# Fitting a minibinder to a GIY-YIG endonuclease

A valine on the target's last helix sits in the middle of the binding site, its branched, nonpolar side chain facing the binder. The target is a predicted GIY-YIG superfamily endonuclease from Gammaproteobacteria, or possibly one domain of it, and the binder has 80 residues.

Target: MLSPWFVYMVRTRQDTLYTGVTTDVDRRFSEHCQGGSKSARYLRGKAPLTLAWHQVVASKQQAMQLEYRVKRLPRRTKDKLVLGLLHLGDLFPEINLDSQVLEMGKSVE

Starting binder: SRERIAQLELFAATVLALMKQKIERYDRAVGARYMARVEGRMDQFRREGGSVAPVAKEVRDLLREFLPAMKQRARELAAQ

Co-folded model of the target and the binder:
Amino acid sequence: MLSPWFVYMVRTRQDTLYTGVTTDVDRRFSEHCQGGSKSARYLRGKAPLTLAWHQVVASKQQAMQLEYRVKRLPRRTKDKLVLGLLHLGDLFPEINLDSQVLEMGKSVE
Amino acid sequence: SRERIAQLELFAATVLALMKQKIERYDRAVGARYMARVEGRMDQFRREGGSVAPVAKEVRDLLREFLPAMKQRARELAAQ
């Protein structure tokens, strides 16, 4: 079964932001919170964690590209994403998530 | 085919996730009706079967209506 892809950010106890990708944000966040071998190395020992932000994207490839780019954003910019003051299309004009999801439909038609 | 059904399911799930995110950011009432229409059409397809293509077209048409409706609502809220 194919599932939608998401880019997300987790906030740590130390007020740092971790960026990742997944097909299931709630499951992945729970894995991080449990702190075991499925948890990202960066997040281990940094509970409590909060899910600060997530965004559905059009493909796995786009999710991975956005993970790389979002991870490298200045902290102040990441904070604006979390607060809803900026969207990915404001930062990366070549990304048009709405149009890209519409195009997914064309390939199924 | 099973492959095309899987693609339809993925497309519908992506549309619903996108709609949910925009509803949470802008306007729940108008957007909720669009989500219900997508959900209802997919439920009908799962019960009755049939061709994938017309279902994909209907879901895409709903998203195409939804996007400008939410954009217009966002402009109205900003212009208070």
């Amino acid at each position: 079964m194919l599932s939608p892809w998401f880019v997300y950010m987790v906030r740590t106890r130390q007020d740092t932001l971790y960026t990742g990708v997944t097909t299931d944000v709630d499951r992945r966040f729970s894995e991080h919170c449990q702190g075991g071998s499925k948890s990202a190395r960066y997040l281990r020992g940094k509970a409590p964690l909060t899910l600060a932000w997530h965004q559905v994207v059009a493909s796995k490839q786009q999710a991975m590209q956005l993970e790389y780019r979002v991870k490298r954003l200045p902290r102040r910019t990441k904070d604006k994403l979390v607060l809803g003051l900026l969207h990915l299309g404001d930062l990366f004009p070549e990304i048009n998530l709405d149009s890209q999801v519409l195009e997914m439909g064309k390939s199924v038609e | 085919s099973r492959e095309r059904i899987a693609q339809l399911e993925l497309f519908a799930a992506t549309v619903l996730a996108l709609m949910k995110q925009k509803i949470e950011r802008y306007d729940r009432a108008v957007g909720a009706r669009y989500m219900a229409r997508v959900e209802g059409r997919m439920d009908q397809f799962r019960r009755e079967g049939g061709s994938v293509a017309p279902v994909a077209k209907e879901v895409r048409d709903l998203l195409r209506e939804f996007l400008p409706a939410m954009k217009q609502r966002a402009r109205e809220l900003a212009a208070q």

Every structure and outcome here is computed, and none has been confirmed by experiment.

That valine, target V101, meets F11, T14 and L18 from binder helix 1 and L63 from binder helix 3. Helix 1 also runs past the target's N-terminus and the strand holding H54 to V56.

## Step 1: Q to Y at position 21, L to M at 63

Binder Q21 hydrogen-bonds to target Q55 and the backbone of H54 and V56, while binder L63 rests against target V101 and L102. Does the binder bind better with these substitutions?

Prediction: Yes, better, and both carry forward. Y21 trades the strand bonds for one to target H87, M63 reaches target D98, and binder R60 gains a salt bridge with target E109. Either substitution could be responsible.

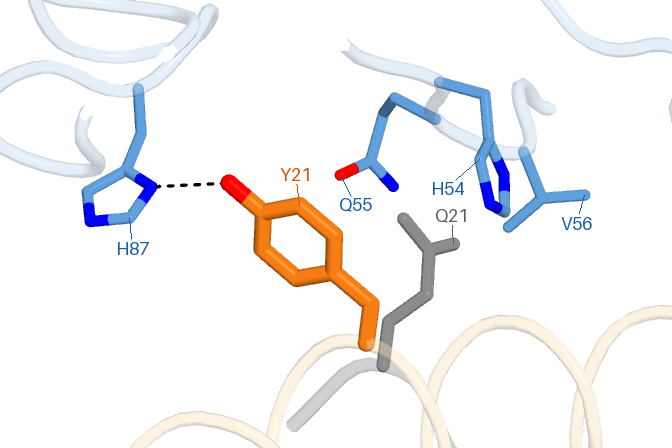
Q to Y at position 21 near target H54, Q55, V56 and H87, with the old side chain gray, the new one orange and target residues blue. Here and below, any dashes link polar atoms that lie close in one sampled model; some don't hold up in repeat predictions, and the text doesn't count them.

## Step 2: R to L at position 4, A to I at 6, L to I at 10

Early in helix 1, R4 bonds to target V108's backbone, A6 grazes target L2, and L10 nestles among target L2, S3, P4 and M104. True or false: binding changes very little from the best design so far.

Prediction: False; binding deteriorates sharply. The hydrogen bond disappears, and I10 keeps only L2. I6 sits closer against L2, apparently too little to compensate.

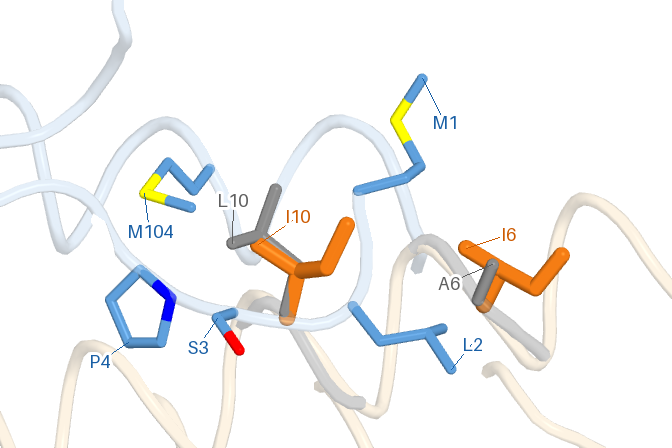
L to I at position 10 and A to I at 6, near target L2, S3, P4 and M104.

## Step 3: I to G at position 23, R to W at 25

Late in helix 1, I23 has no lasting target contact and R25 leans on target H87. Does this variant lose affinity?

Prediction: No, it gains affinity, and both substitutions stay. W25 covers target L83, G84 and H87. Its broad ring probably suits this loop, though G23 may contribute.

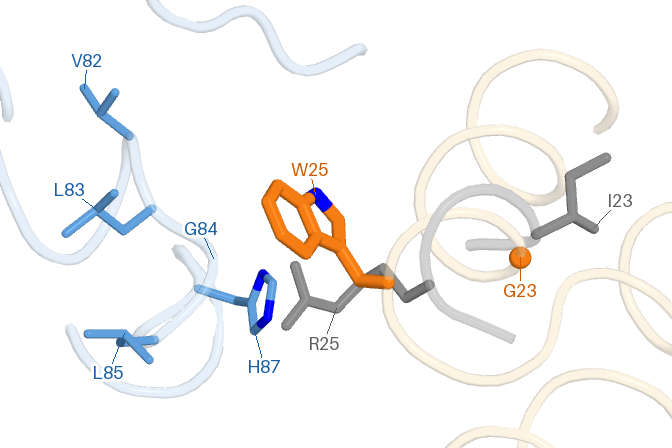
R to W at position 25 and I to G at 23, near target L83, G84 and H87.

## Step 4: Y to F at position 26, M to E at 63

Binder Y26 hydrogen-bonds to target H87, and binder M63 touches target D98, V101 and L102. Does this pair improve binding?

Prediction: No, it is far worse, with no reliable bound arrangement. Phenylalanine lacks the bonding hydroxyl, and glutamate would bring negative charge near D98; either might hurt.

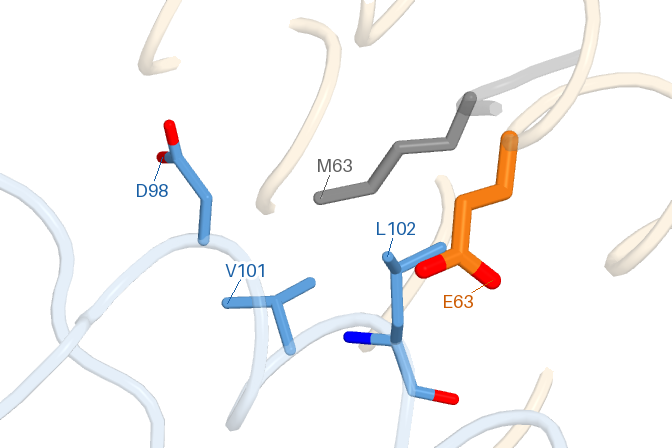
M to E at position 63, overlaid on the earlier pose near target D98, V101 and L102.

## Step 5: A to L at position 6, L to D at 67

Binder A6 brushes target L2, and L67 in helix 3 lies against target D98 and L102. True or false: binding hardly changes.

Prediction: False; it weakens greatly. L6 still only brushes L2, while D67 gives up the packing and sits near D98, where the two negative charges likely repel.

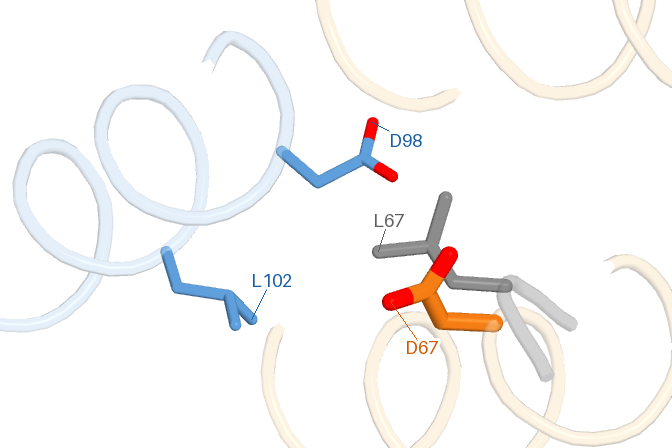
L to D at position 67, near target D98 and L102.

## Step 6: R to G at position 4, V to L at 52, A to S at 56

Binder R4 bonds to the backbone of target V108 and E109. From helix 3, V52 skims V108 and A56 touches both. Is affinity lost?

Prediction: Yes, heavily, and the binder's placement becomes uncertain. Removing arginine may release the target's tail, though the larger helix 3 residues could also crowd it.

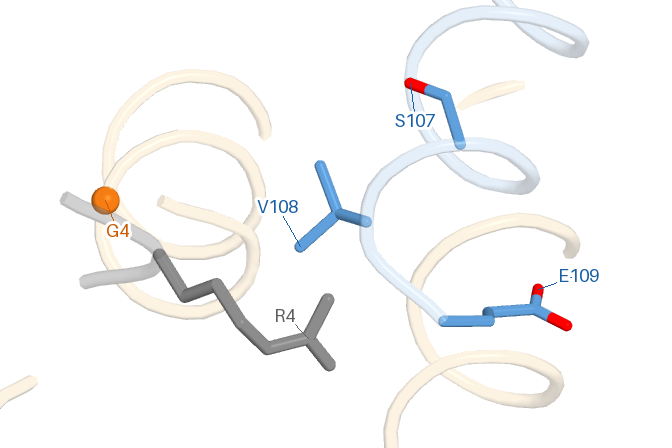
R to G at position 4, overlaid on the earlier pose near target S107, V108 and E109.

## Step 7: L to K at position 8, A to V at 13

In helix 1, L8 just reaches target V108 and A13 sits against target P4. Does the binder bind better?

Prediction: No, much worse. No trustworthy complex emerges to show why, but valine favors helices less than alanine and may be too bulky beside P4.

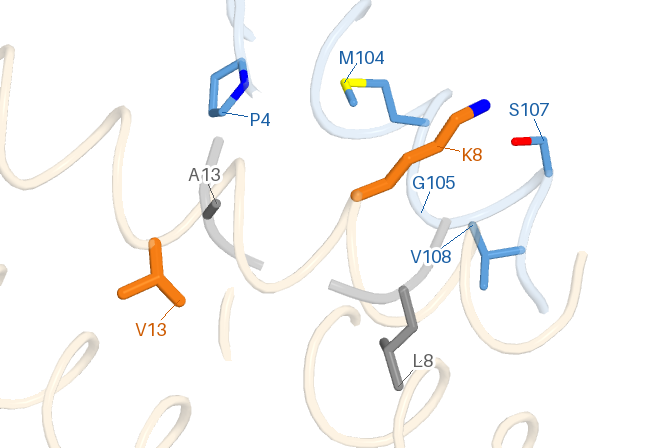
L to K at position 8 and A to V at 13, overlaid on the earlier pose near target P4 and V108.

## Step 8: Y to Q at position 21, R to E at 33, M to L at 63

Binder Y21 contacts target Q55 and H87, and M63 contacts target D98, V101 and L102. R33, in helix 2, has no regular target partner. True or false: binding changes very little.

Prediction: False; binding improves, and all three carry forward. Q21 regains its backbone bonds to target H54 and V56, and L63 covers V101 and L102. Binder W25 exchanges target L83 and G84 for Q55.

This undoes step 1. Perhaps glutamine fits better once W25 is present, or E33 helps indirectly; the contacts cannot decide.

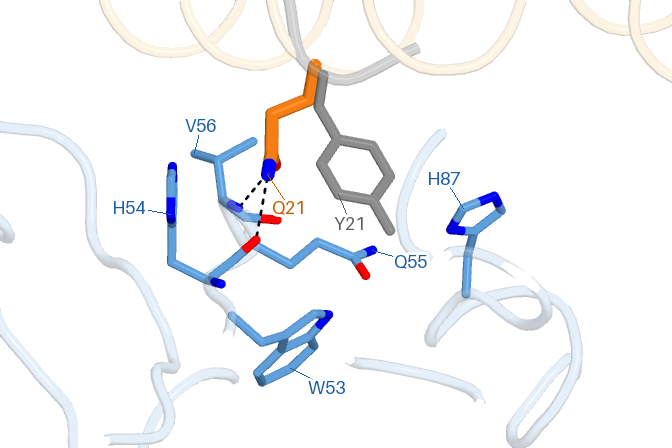
Y to Q at position 21, near target H54, Q55, V56 and H87.

## Step 9: L to V at position 8, K to L at 22

Binder L8 grazes target V108, and K22 in helix 1 forms a salt bridge with target D98. Does this variant lose affinity?

Prediction: Yes, a great deal. Binder V8 and Q7 settle against V108, but L22 finds no stable contact. The missing charge pair is the likelier cause.

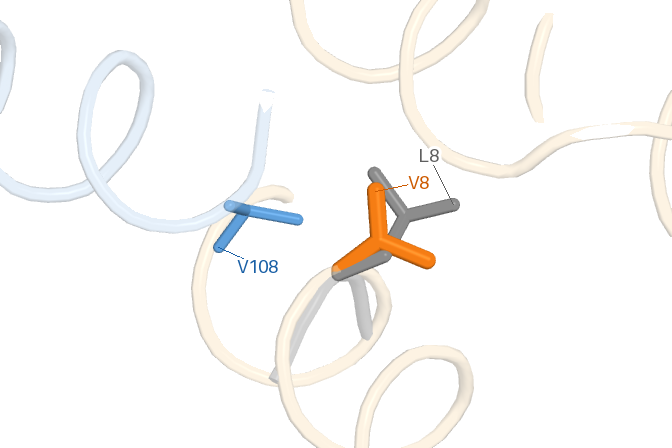
L to V at position 8, near target V108.

## Step 10: W to R at position 25, K to R at 57

Binder W25 lies across target Q55 and H87, and K57 in helix 3 touches target E109. Is binding better with two arginines?

Prediction: No, worse. R57 keeps E109, while R25 leaves Q55 and hydrogen-bonds to target H87 and the G84 backbone. These bonds may be worth less than the ring's packing.

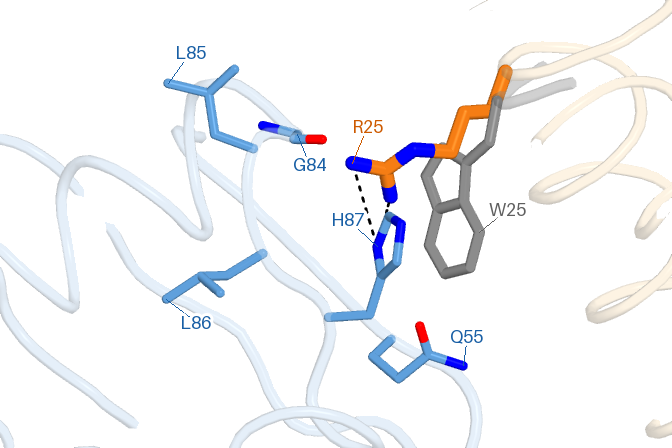
W to R at position 25, near target Q55, G84 and H87.

## Step 11: L to W at position 8, T to I at 14, Q to Y at 21

Binder L8 skims target V108, T14 fits against target V101 and M104, and Q21 bonds to the target strand. True or false: binding barely moves.

Prediction: False; it deteriorates severely, leaving no dependable pose. Y21 is tolerated in step 1, so bulk at 8 or 14 is suspect, although tyrosine's neighbors have since changed.

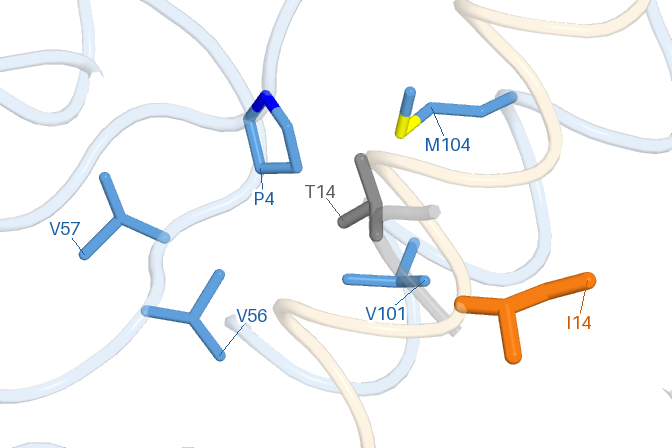
T to I at position 14, overlaid on the earlier pose near target V101 and M104.

## Step 12: A to G at position 13, L to D at 18

Binder A13 touches target P4, and L18 spans target V56 and V101. Does affinity fall?

Prediction: Yes, steeply. The binder shifts, G13 loses contact and D18 ends up against target H54. The nonpolar patch probably disfavors a charge, and glycine may loosen the helix.

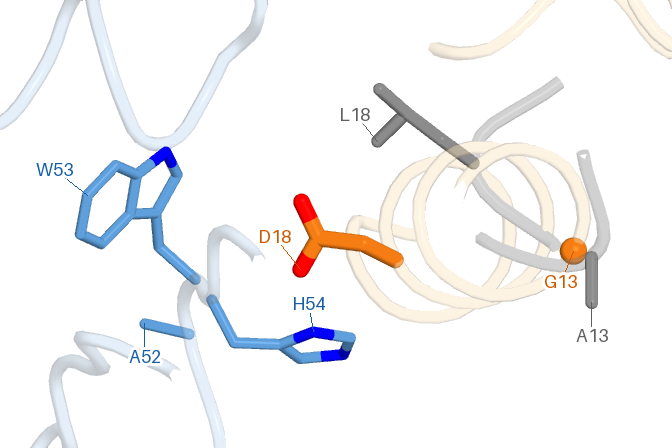
L to D at position 18 and A to G at 13, with the old binder overlaid on the new pose near target A52, W53 and H54.

## Step 13: R to K at positions 60 and 64

In helix 3, R60 lies along target L102, G105 and K106 and pairs with E109; R64 brushes target L102. Do lysines bind better?

Prediction: No, about the same, so the arginines stay. K60 keeps the salt bridge, and K64's closer fit against L102 may offset the packing lost at 60.

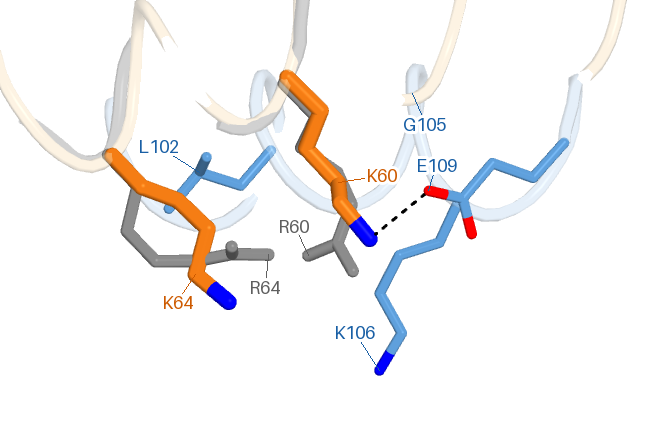
R to K at positions 60 and 64, near target L102, G105, K106 and E109.

## Step 14: L to V at position 8, W to T at 25

Binder L8 lightly meets target V108, and W25 covers target Q55 and H87. True or false: these substitutions make little difference.

Prediction: False; binding deteriorates. V8 presses against V108, but T25 makes no lasting contact, probably because threonine is too short.

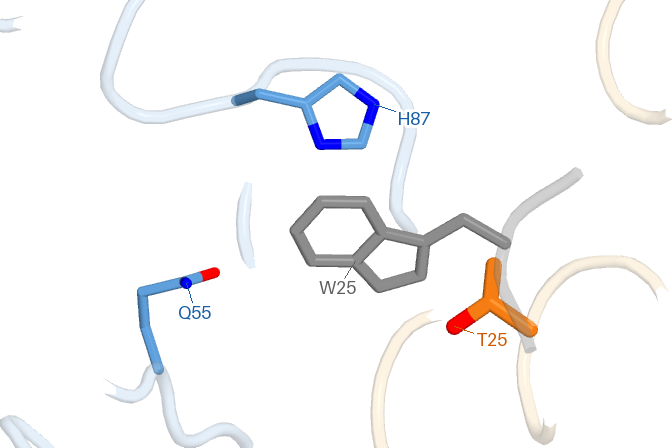
W to T at position 25, near target Q55 and H87.

## Step 15: Q to R at position 7, A to S at 17, L to P at 63

Binder Q7 grazes target V108, A17 tucks against target F6 and V56, and L63 covers target V101 and L102. Does this variant lose affinity?

Prediction: Yes, by a wide margin. R7 remains peripheral and S17 keeps alanine's partners, but P63 and binder F11 both lose V101. Proline may distort helix 3, and serine's hydroxyl may suit its nonpolar neighbors poorly.

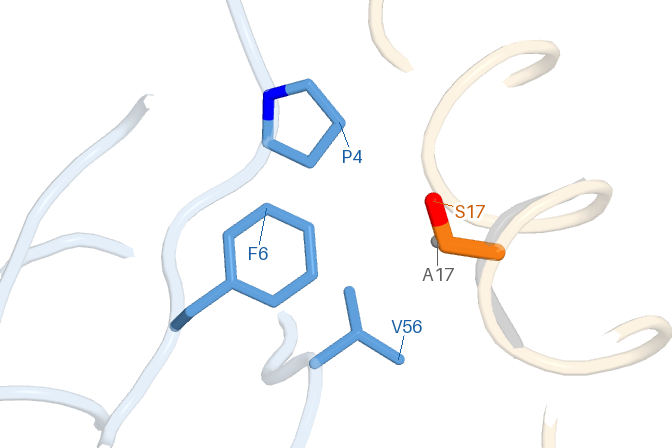
A to S at position 17, near target P4, F6 and V56.

## Step 16: L to I at position 18, A to M at 53

Binder L18 meets target V56 and V101, and A53 in helix 3 meets target E109. Does the binder bind better?

Prediction: No, worse. Both new residues keep the same partners, so the contacts leave this unexplained.

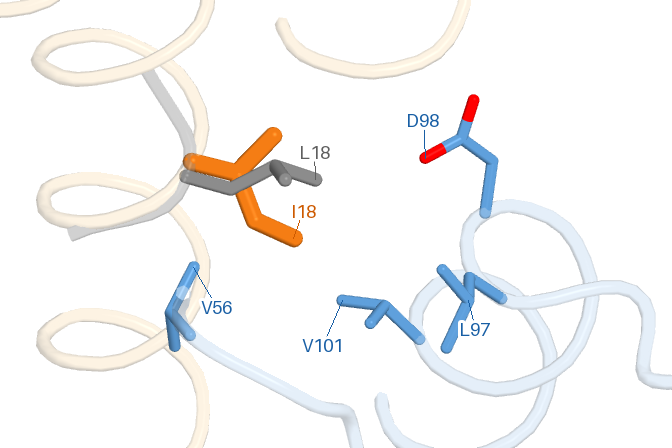
L to I at position 18, near target V56 and V101.

## Step 17: F to K at position 11, A to Y at 13, K to R at 22

Binder F11 covers target V101, M104 and G105, A13 abuts target P4, and K22 pairs with target D98. True or false: binding is nearly unchanged.

Prediction: False; it weakens drastically, and no convincing pose remains. Arginine preserves the charge at 22, so the likelier causes are lysine on a nonpolar surface or tyrosine crowding P4.

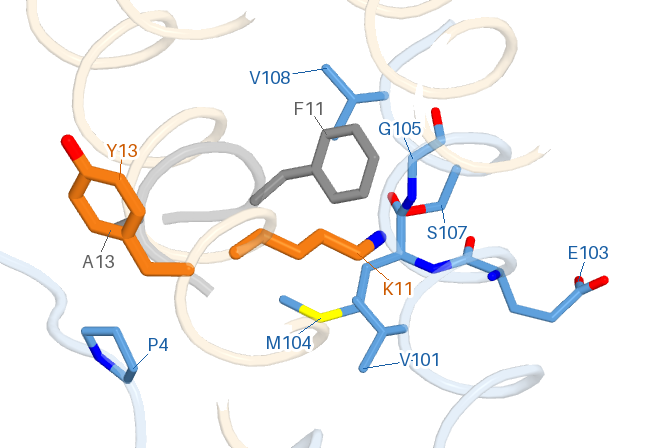
A to Y at position 13 and F to K at 11, overlaid on the earlier pose near target P4, V101, M104 and G105.

## What does this target want from a binder?

The best design overall comes from step 8 and is predicted to bind far better than the start, with a confidently modelled interface. It carries I to G at position 23, R to W at 25 and R to E at 33.

Final binder: SRERIAQLELFAATVLALMKQKGEWYDRAVGAEYMARVEGRMDQFRREGGSVAPVAKEVRDLLREFLPAMKQRARELAAQ

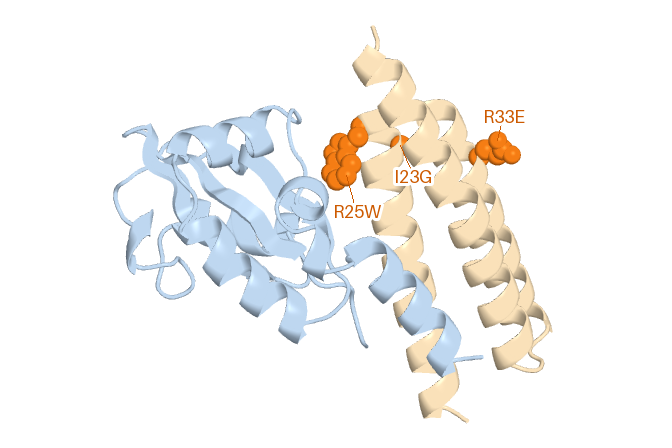
The final complex, with the target pale blue, the binder pale orange and side chains that differ from the start as orange spheres.

Because substitutions come in groups, each position's preference is an inference. The predictions favor a nonpolar core: binder L10 at the target's N-terminus, F11 and L18 around target V101, and L63 and L67 against target L102. Compact A13, T14 and A17 complete the binder's face.

Around that core, they favor glutamine at 21 for the target strand, and tryptophan at 25 and tyrosine at 26 for target H87. They also favor lysine at 22 for target D98, arginine at 4 for the backbone of the target's tail, and arginine or lysine at 60 for target E109.

They disfavor charges in the core, acids near target D98, extra bulk at 13 or 14, and proline within helix 3. Even leucine to isoleucine deserves caution at positions 10 and 18.